A helical minibinder against a Zobellviridae dual specificity phosphatase

The site on this phosphatase catalytic domain, from an unclassified Zobellviridae virus, posed a problem of mixed chemistry. Acidic and basic side chains lay close together, many on loops, with few hydrophobic groups between them. A binder had to bury surface without stranding a charge. No binding was measured; every structure and outcome here came from a predictive model.

Target sequence: MEHVTDLIYVGCEADIEEFQELHPDGMILHACKEPFHRQALGYTGRGAPKDHPEYLTARRGDALILNLIDGNDPKWIPAECFIKADAFIQEAMDNERHILIHCNQGMSRAPSILFYHLIKCDVDIFAGCDTFEDAREYFEENYYPAYDPANGVLGFVEGTFNANL

Starting 74-residue binder: MTNEEKEELVFELMEAFDDEVAEFIEQMREEYVAARKEQSGGKLSESILEEEFWNLYEILFMQLYEAVYAKIMA

Predicted structure:
Amino acid sequence: MEHVTDLIYVGCEADIEEFQELHPDGMILHACKEPFHRQALGYTGRGAPKDHPEYLTARRGDALILNLIDGNDPKWIPAECFIKADAFIQEAMDNERHILIHCNQGMSRAPSILFYHLIKCDVDIFAGCDTFEDAREYFEENYYPAYDPANGVLGFVEGTFNANL
Amino acid sequence: MTNEEKEELVFELMEAFDDEVAEFIEQMREEYVAARKEQSGGKLSESILEEEFWNLYEILFMQLYEAVYAKIMA
Repeated sequence: MEHVTDLIYVGCEADIEEFQELHPDGMILHACKEPFHRQALGYTGRGAPKDHPEYLTARRGDALILNLIDGNDPKWIPAECFIKADAFIQEAMDNERHILIHCNQGMSRAPSILFYHLIKCDVDIFAGCDTFEDAREYFEENYYPAYDPANGVLGFVEGTFNANL
Repeated sequence: MTNEEKEELVFELMEAFDDEVAEFIEQMREEYVAARKEQSGGKLSESILEEEFWNLYEILFMQLYEAVYAKIMA
């Protein structure tokens, strides 16, 4: 797992145990549907019914769980997942608590959520970046070198960057 | 129909579709897991491969849901 800032870690599913040993009172953002969303809601097939109140996000104590899947089209990325994730990260920052943002492999969904959060920060971290490509390069160099996003979350974050200009 | 009634119709149609195809989807899941396990030389567990399949079907279901929604709401 990568310690990307003072309070924020980003990693994969296998990093959860190490994070909890380092920070027993830390917050955990499960940026992936399988297996966490399934386990929290208790479904056994495809997924929960679309009218389930936790269909997109589920809060469990100091954990937030996203119904987030790595797909190839940003059109199918649920904006609520990123909005709720950013609010959860902000809650951790406001309370000076360590947070792990993870997905299954730690390369796409979790770092994309961090990238989205950094774009939304009050401090303009990407002020020197004229294009999304510049911002992505800056993000990889300064925060998460292992970034290897699927096209869905990448396009969603690019759309966020362009709308924030 | 009101927009609320149309949205309920989309939900009911998509739940009925999910029920109608359930046996076929289970057959596809079994075939997917077997093929992927052979392709990986047995290195991926069945539970991981089942999770992959359910992710693929969820994406397809979301896309179909939106297509039906667009038709009904138009």

The binder met the target mainly through its second helix, with some help from its first. Each variant was made from the best design so far, the incumbent, and compared with it.

1. F11M/E15M/N55S changed both helices. Binder F11 had packed against target P49 and D51, E15 had grazed target R46 and P49, and N55 had rested on target I69. In this model, the replacements appeared to leave the binder far worse at binding. No reliable pose emerged, so the damage could not be traced to a particular contact.

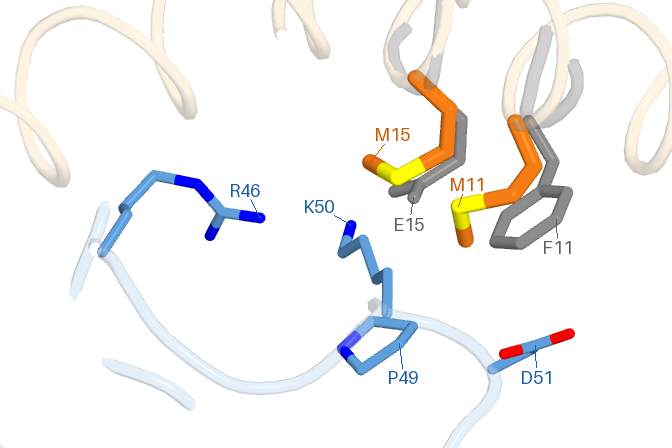
F11M/E15M laid onto the earlier pose near target R46, P49, K50 and D51, with old side chains gray, new ones orange and target residues blue. Each close-up shows one of several predicted models, with close polar atoms joined by dashes; the text follows the consensus of the predictions, so the two can differ.

2. M62F replaced a second-helix methionine that only brushed target Y55, N67 and W76. The variant showed reduced predicted binding. The new ring packed on target I69, but binder F11 left target P49 and D51 for K50. The stiffer side chain may have been accommodated at a cost elsewhere.

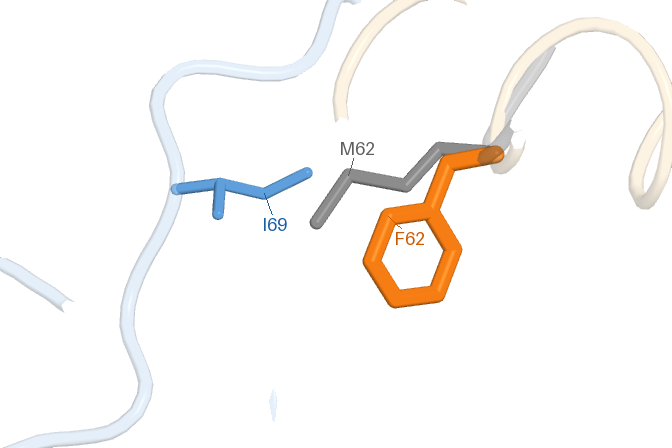
M62F beside target I69, with the old binder laid onto the new pose.

3. I48L exchanged isomers at a second-helix position with no steady target contact. With it, the binder was expected to bind much as before. Leucine made no lasting contact either, which probably explained the indifference. The starting design remained the incumbent.

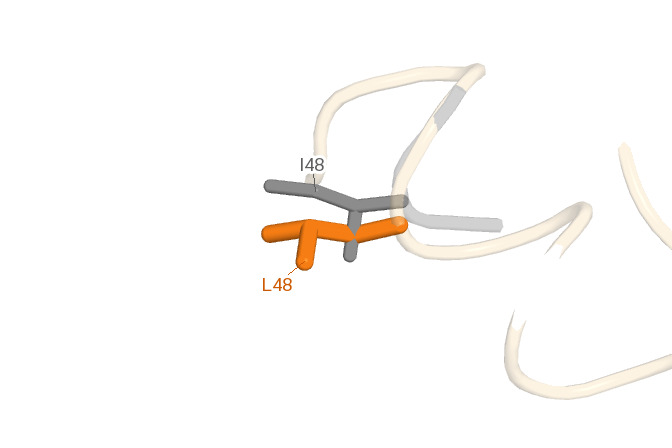
I48L, with no target residue close enough to be drawn.

4. Y57F/F61H/Y65G altered three second-helix aromatics. Binder Y57 and F61 had packed on target R46, and Y65 on target K50. Predicted affinity stood below the incumbent's. The pose shifted: F57 and H61 still touched R46, the histidine adding a hydrogen bond, while G65 merely grazed target W76. Lost aromatic surface and glycine's poor helix propensity were both plausible causes.

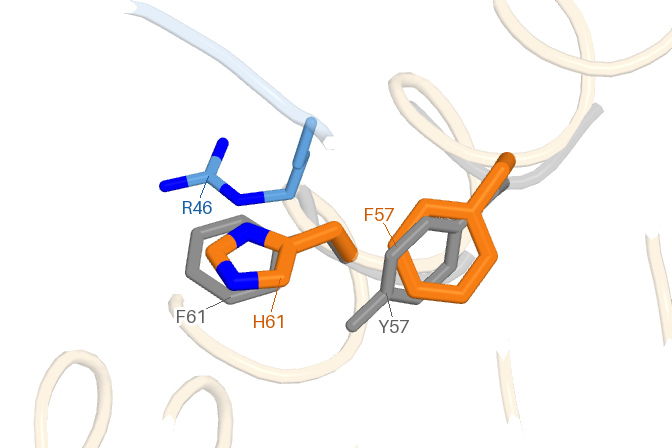
Y57F/F61H around target R46, with the old binder laid onto the new pose.

5. F61Y added a hydroxyl to a binder ring that lay against target R46. In the model, this appeared to leave the binder worse at binding. Tyrosine kept that packing, but binder F11 lost target P49 and D51. Together with variant 4, this hinted that position 61 suited a nonpolar ring.

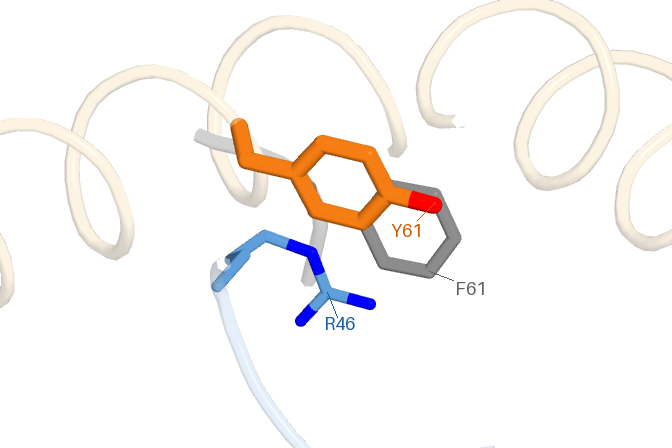
F61Y against target R46.

6. E51D/I59N/M62F changed the second helix. Binder E51 had pressed against the like charge of target E34, I59 had packed on target I69, and M62 had made only glancing contacts. The variant showed improved predicted binding and became the incumbent. In a shifted pose, binder D51 formed a salt bridge with target R109 and packed on E34 and N104. Binder N59 lay against target G71 and N72, hydrogen bonding to the latter's backbone, and F62 packed on target W76. The new polar pairings plausibly helped, though no replacement could be credited alone.

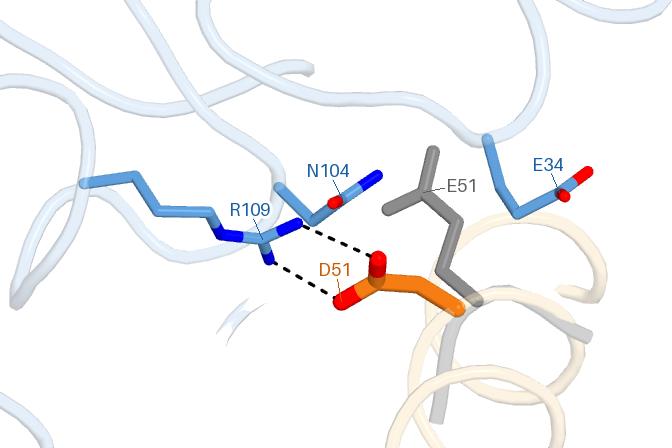
E51D among target E34, N104 and R109, with the old binder laid onto the new pose.

7. D18E/I48V/F62M involved binder D18, a first-helix salt-bridge partner of target R46, along with I48, now on target Q105, and F62, on target W76. The binder was predicted to bind about as avidly as before. Each new residue kept its predecessor's partner, suggesting tolerance of conservative changes. The replacements were not kept.

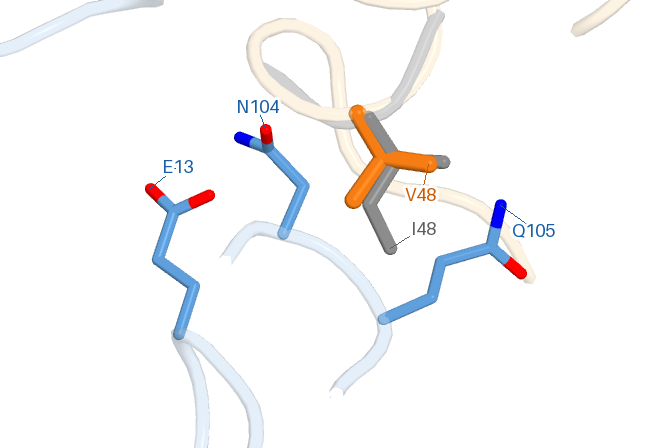
I48V near target E13, N104 and Q105.

8. F11E put an acid in place of a first-helix ring that by now only skimmed target K50. Computed affinity rose above the incumbent's, and E11 was carried forward. It too barely reached K50, and the salt bridge from binder E15 to target R46 disappeared, so the contacts did not explain the gain. An exposed glutamate near a lysine may simply have been more favorable than an exposed phenylalanine.

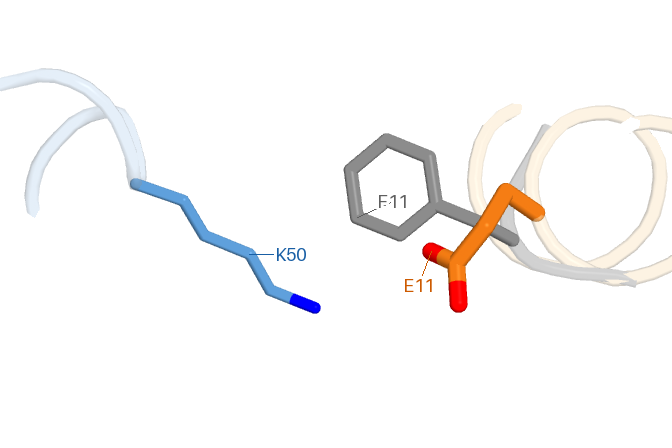
F11E near target K50.

9. E11R/F62N/E66K replaced binder E11, at the fringe of target K50, and two neighbors of target W76. Binder F62 had packed on that tryptophan, while E66 had hydrogen bonded to it and paired with target K75, close to the like-charged D73. In this model, the binder appeared worse at binding. Binder R11 had no steady contact, N62 stayed on W76, and K66 paired with D73 but gave up K75 and W76. That trade may have been poor, although the other replacements could have contributed.

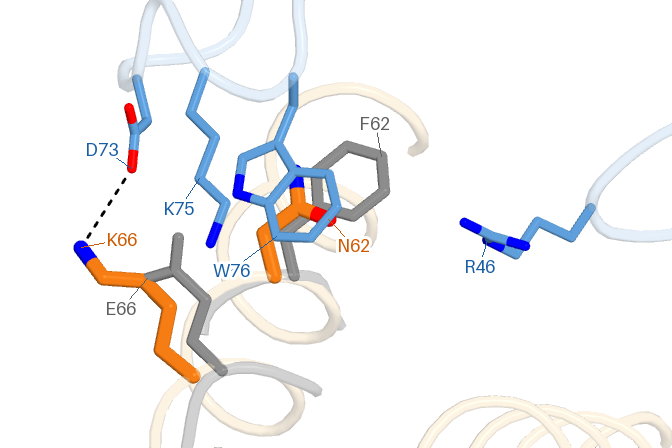
F62N/E66K with target R46, D73, K75 and W76.

10. W54H shrank a second-helix ring that spanned target E34, G45 and R46. The variant showed greatly reduced predicted binding. Histidine hydrogen bonded to target E34 and R38 but no longer packed on G45 or R46. Polar bonds apparently could not substitute for the broad face of the indole.

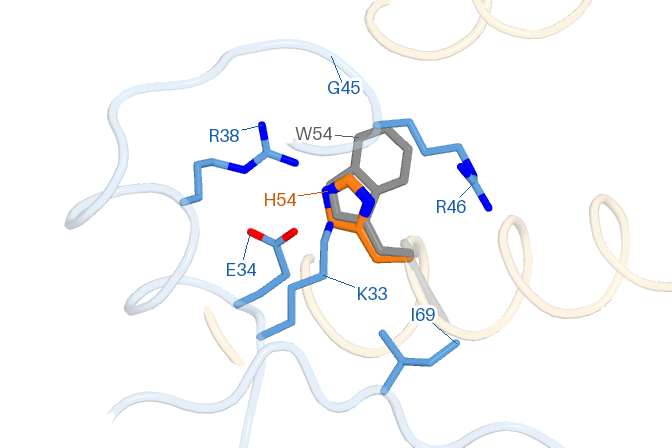
W54H among target K33, E34, R38, G45, R46 and I69.

11. W54A removed that same ring from target E34, G45 and R46 altogether. With it, the binder was expected to bind less avidly. Alanine touched only E34, so both replacements at this position lost the G45 and R46 packing, their likely shared defect. The contacts did not show why histidine had fared worse.

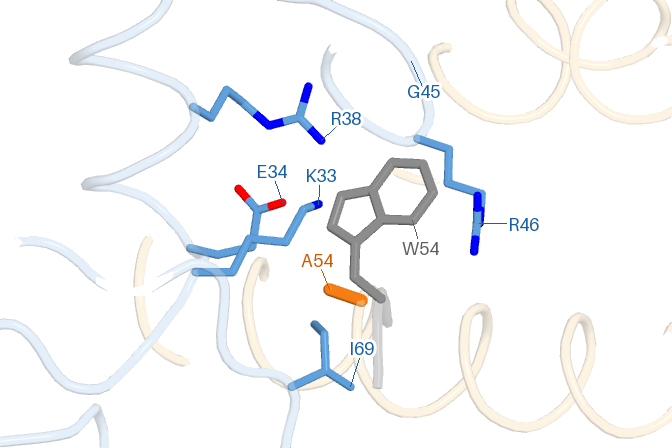
W54A among target K33, E34, R38, G45, R46 and I69.

12. E50I/N59S/E66K ran along the second helix. Binder E50 had sat near the like-charged target E34, N59 had held the target loop at G71 and N72, and E66 had engaged target K75 and W76. Predicted affinity stood far below the incumbent's. The model found no dependable pose. Two polar anchors may have been lost at once, but the effects could not be separated.

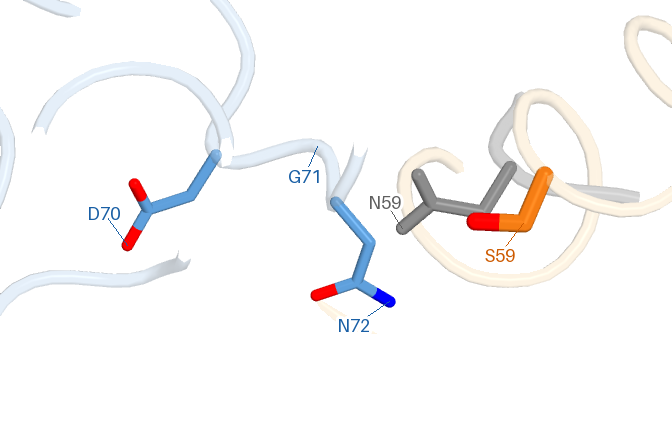
N59S near target D70, G71 and N72.

13. E30Q neutralized a first-helix acid without a steady target partner. In the model, it appeared to leave the binder no better or worse at binding, and it was not kept. Glutamine also stayed clear of the target, so this charge probably mattered little.

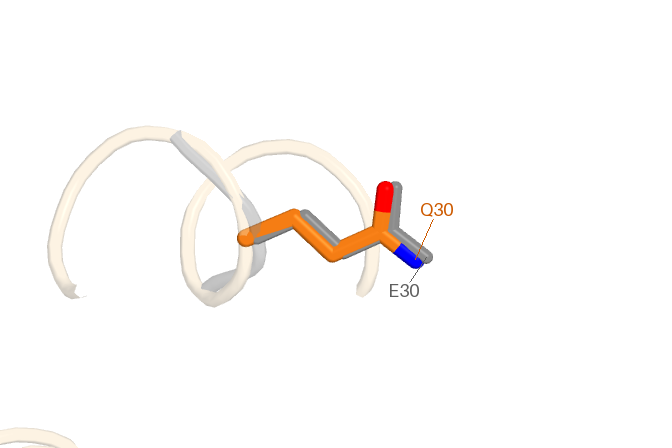
E30Q, with no target residue within drawing range.

14. E58D shortened a second-helix acid that formed a salt bridge with target R46 and packed on R46 and I69. The variant showed reduced predicted binding. Aspartate kept those contacts and added a salt bridge to target K33, while binder N55 lost target I69. The shorter side chain may have strained the local fit, and aspartate is also less suited to helices.

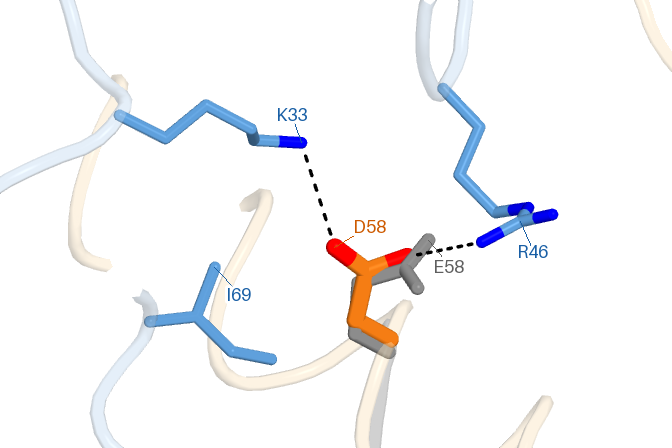
E58D with target K33, R46 and I69.

15. E26T/E50H/N55G changed binder E26, in the first helix, which hydrogen bonded to the backbone of target G45, and E50, beside target E34. Binder N55 had packed on target I69 and D70 and bonded to the D70 backbone. The variant was predicted to bind less avidly. Binder H50 packed on E34, but T26 and G55 lost their backbone bonds, and E58 lost target R46. These losses probably outweighed any relief of charge repulsion.

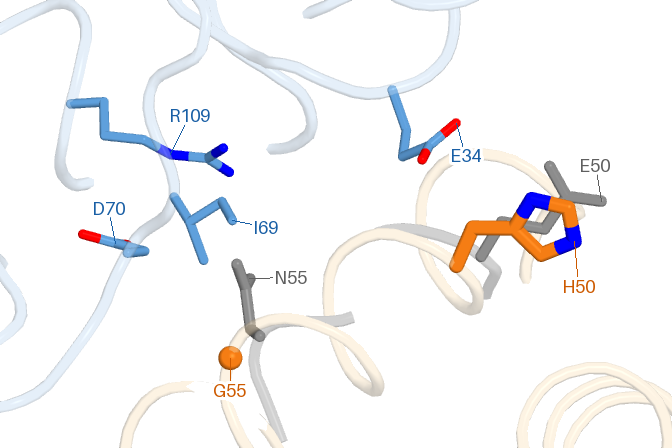
E50H/N55G near target E34, I69, D70 and R109.

16. S47E/E58D/F62M replaced binder S47, which hydrogen bonded to target E13 and packed on P35, together with E58, on target R46 and I69, and F62, on target W76. Computed affinity fell below the incumbent's. Binder E47 touched E13 without the hydrogen bond, D58 again reached target K33 as N55 lost I69, and M62 kept W76. Since E58D had been unfavorable alone, it might have accounted for the result.

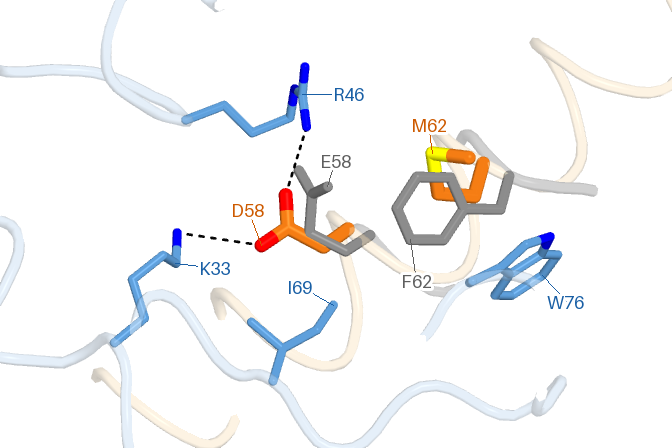
E58D/F62M with target K33, R46, I69 and W76.

17. I48L/F62M/E66D made three conservative second-helix replacements. Binder I48 had lightly touched target N104 and Q105, F62 had packed on target W76, and E66 had engaged K75 and W76. In this model, the binder appeared better at binding, and the variant became the incumbent. Binder L48 packed on Q105, while M62 and D66 kept their predecessors' contacts. A closer fit at Q105 was one possible reason, but none of the three was tested alone in this pose.

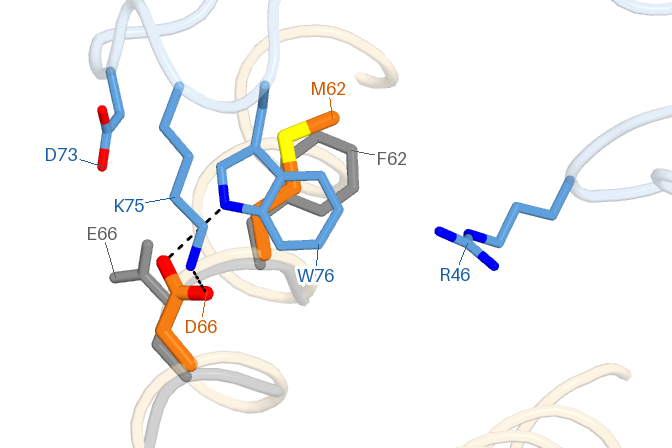
F62M/E66D with target R46, D73, K75 and W76.

The best design overall was variant 17. It carried F11E/I48L/E51D/I59N/E66D, with position 62 back to methionine, and was predicted to bind far better than the starting design, through a confidently modelled interface.

Final sequence: MTNEEKEELVEELMEAFDDEVAEFIEQMREEYVAARKEQSGGKLSESLLEDEFWNLYENLFMQLYDAVYAKIMA

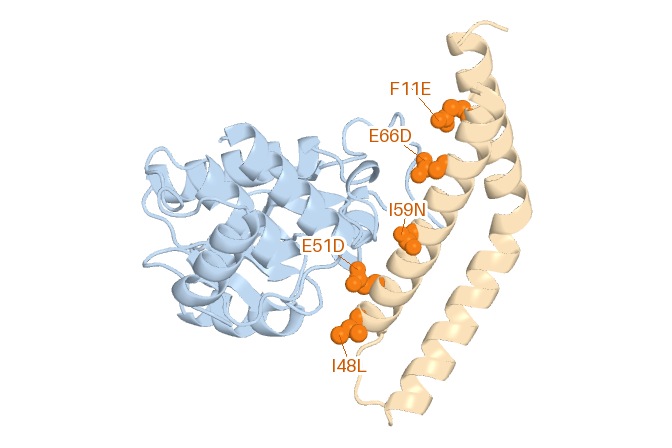
The final complex, with the target pale blue, the binder pale orange and side chains that differ from the start as orange spheres.

The predictions favored a binder that surrounded target R46 with rings and acids: W54, Y57 and F61 for packing, D18 and E58 for salt bridges. Single replacements supported tryptophan at binder position 54, glutamate at 58 and phenylalanine at 61, as well as glutamate over phenylalanine at the peripheral position 11.

Evidence for the other anchors came from combined replacements and was less certain. The favored pose had a short acid at binder position 51 for target R109, and polar side chains at 26, 55 and 59 for the backbone of target G45, D70 and N72. Binder S47 bonded to target E13, and leucine at 48 met Q105. Target W76 was covered by methionine or phenylalanine at binder position 62 and by Y65, with an acid at 66 reaching both W76 and K75.

The predictions argued against shrinking binder W54, shortening E58 or making position 61 more polar and, more tentatively, against lysine at 66 or glycine in the second helix. They did not favor extra hydrogen bonds or salt bridges that came at the expense of existing packing.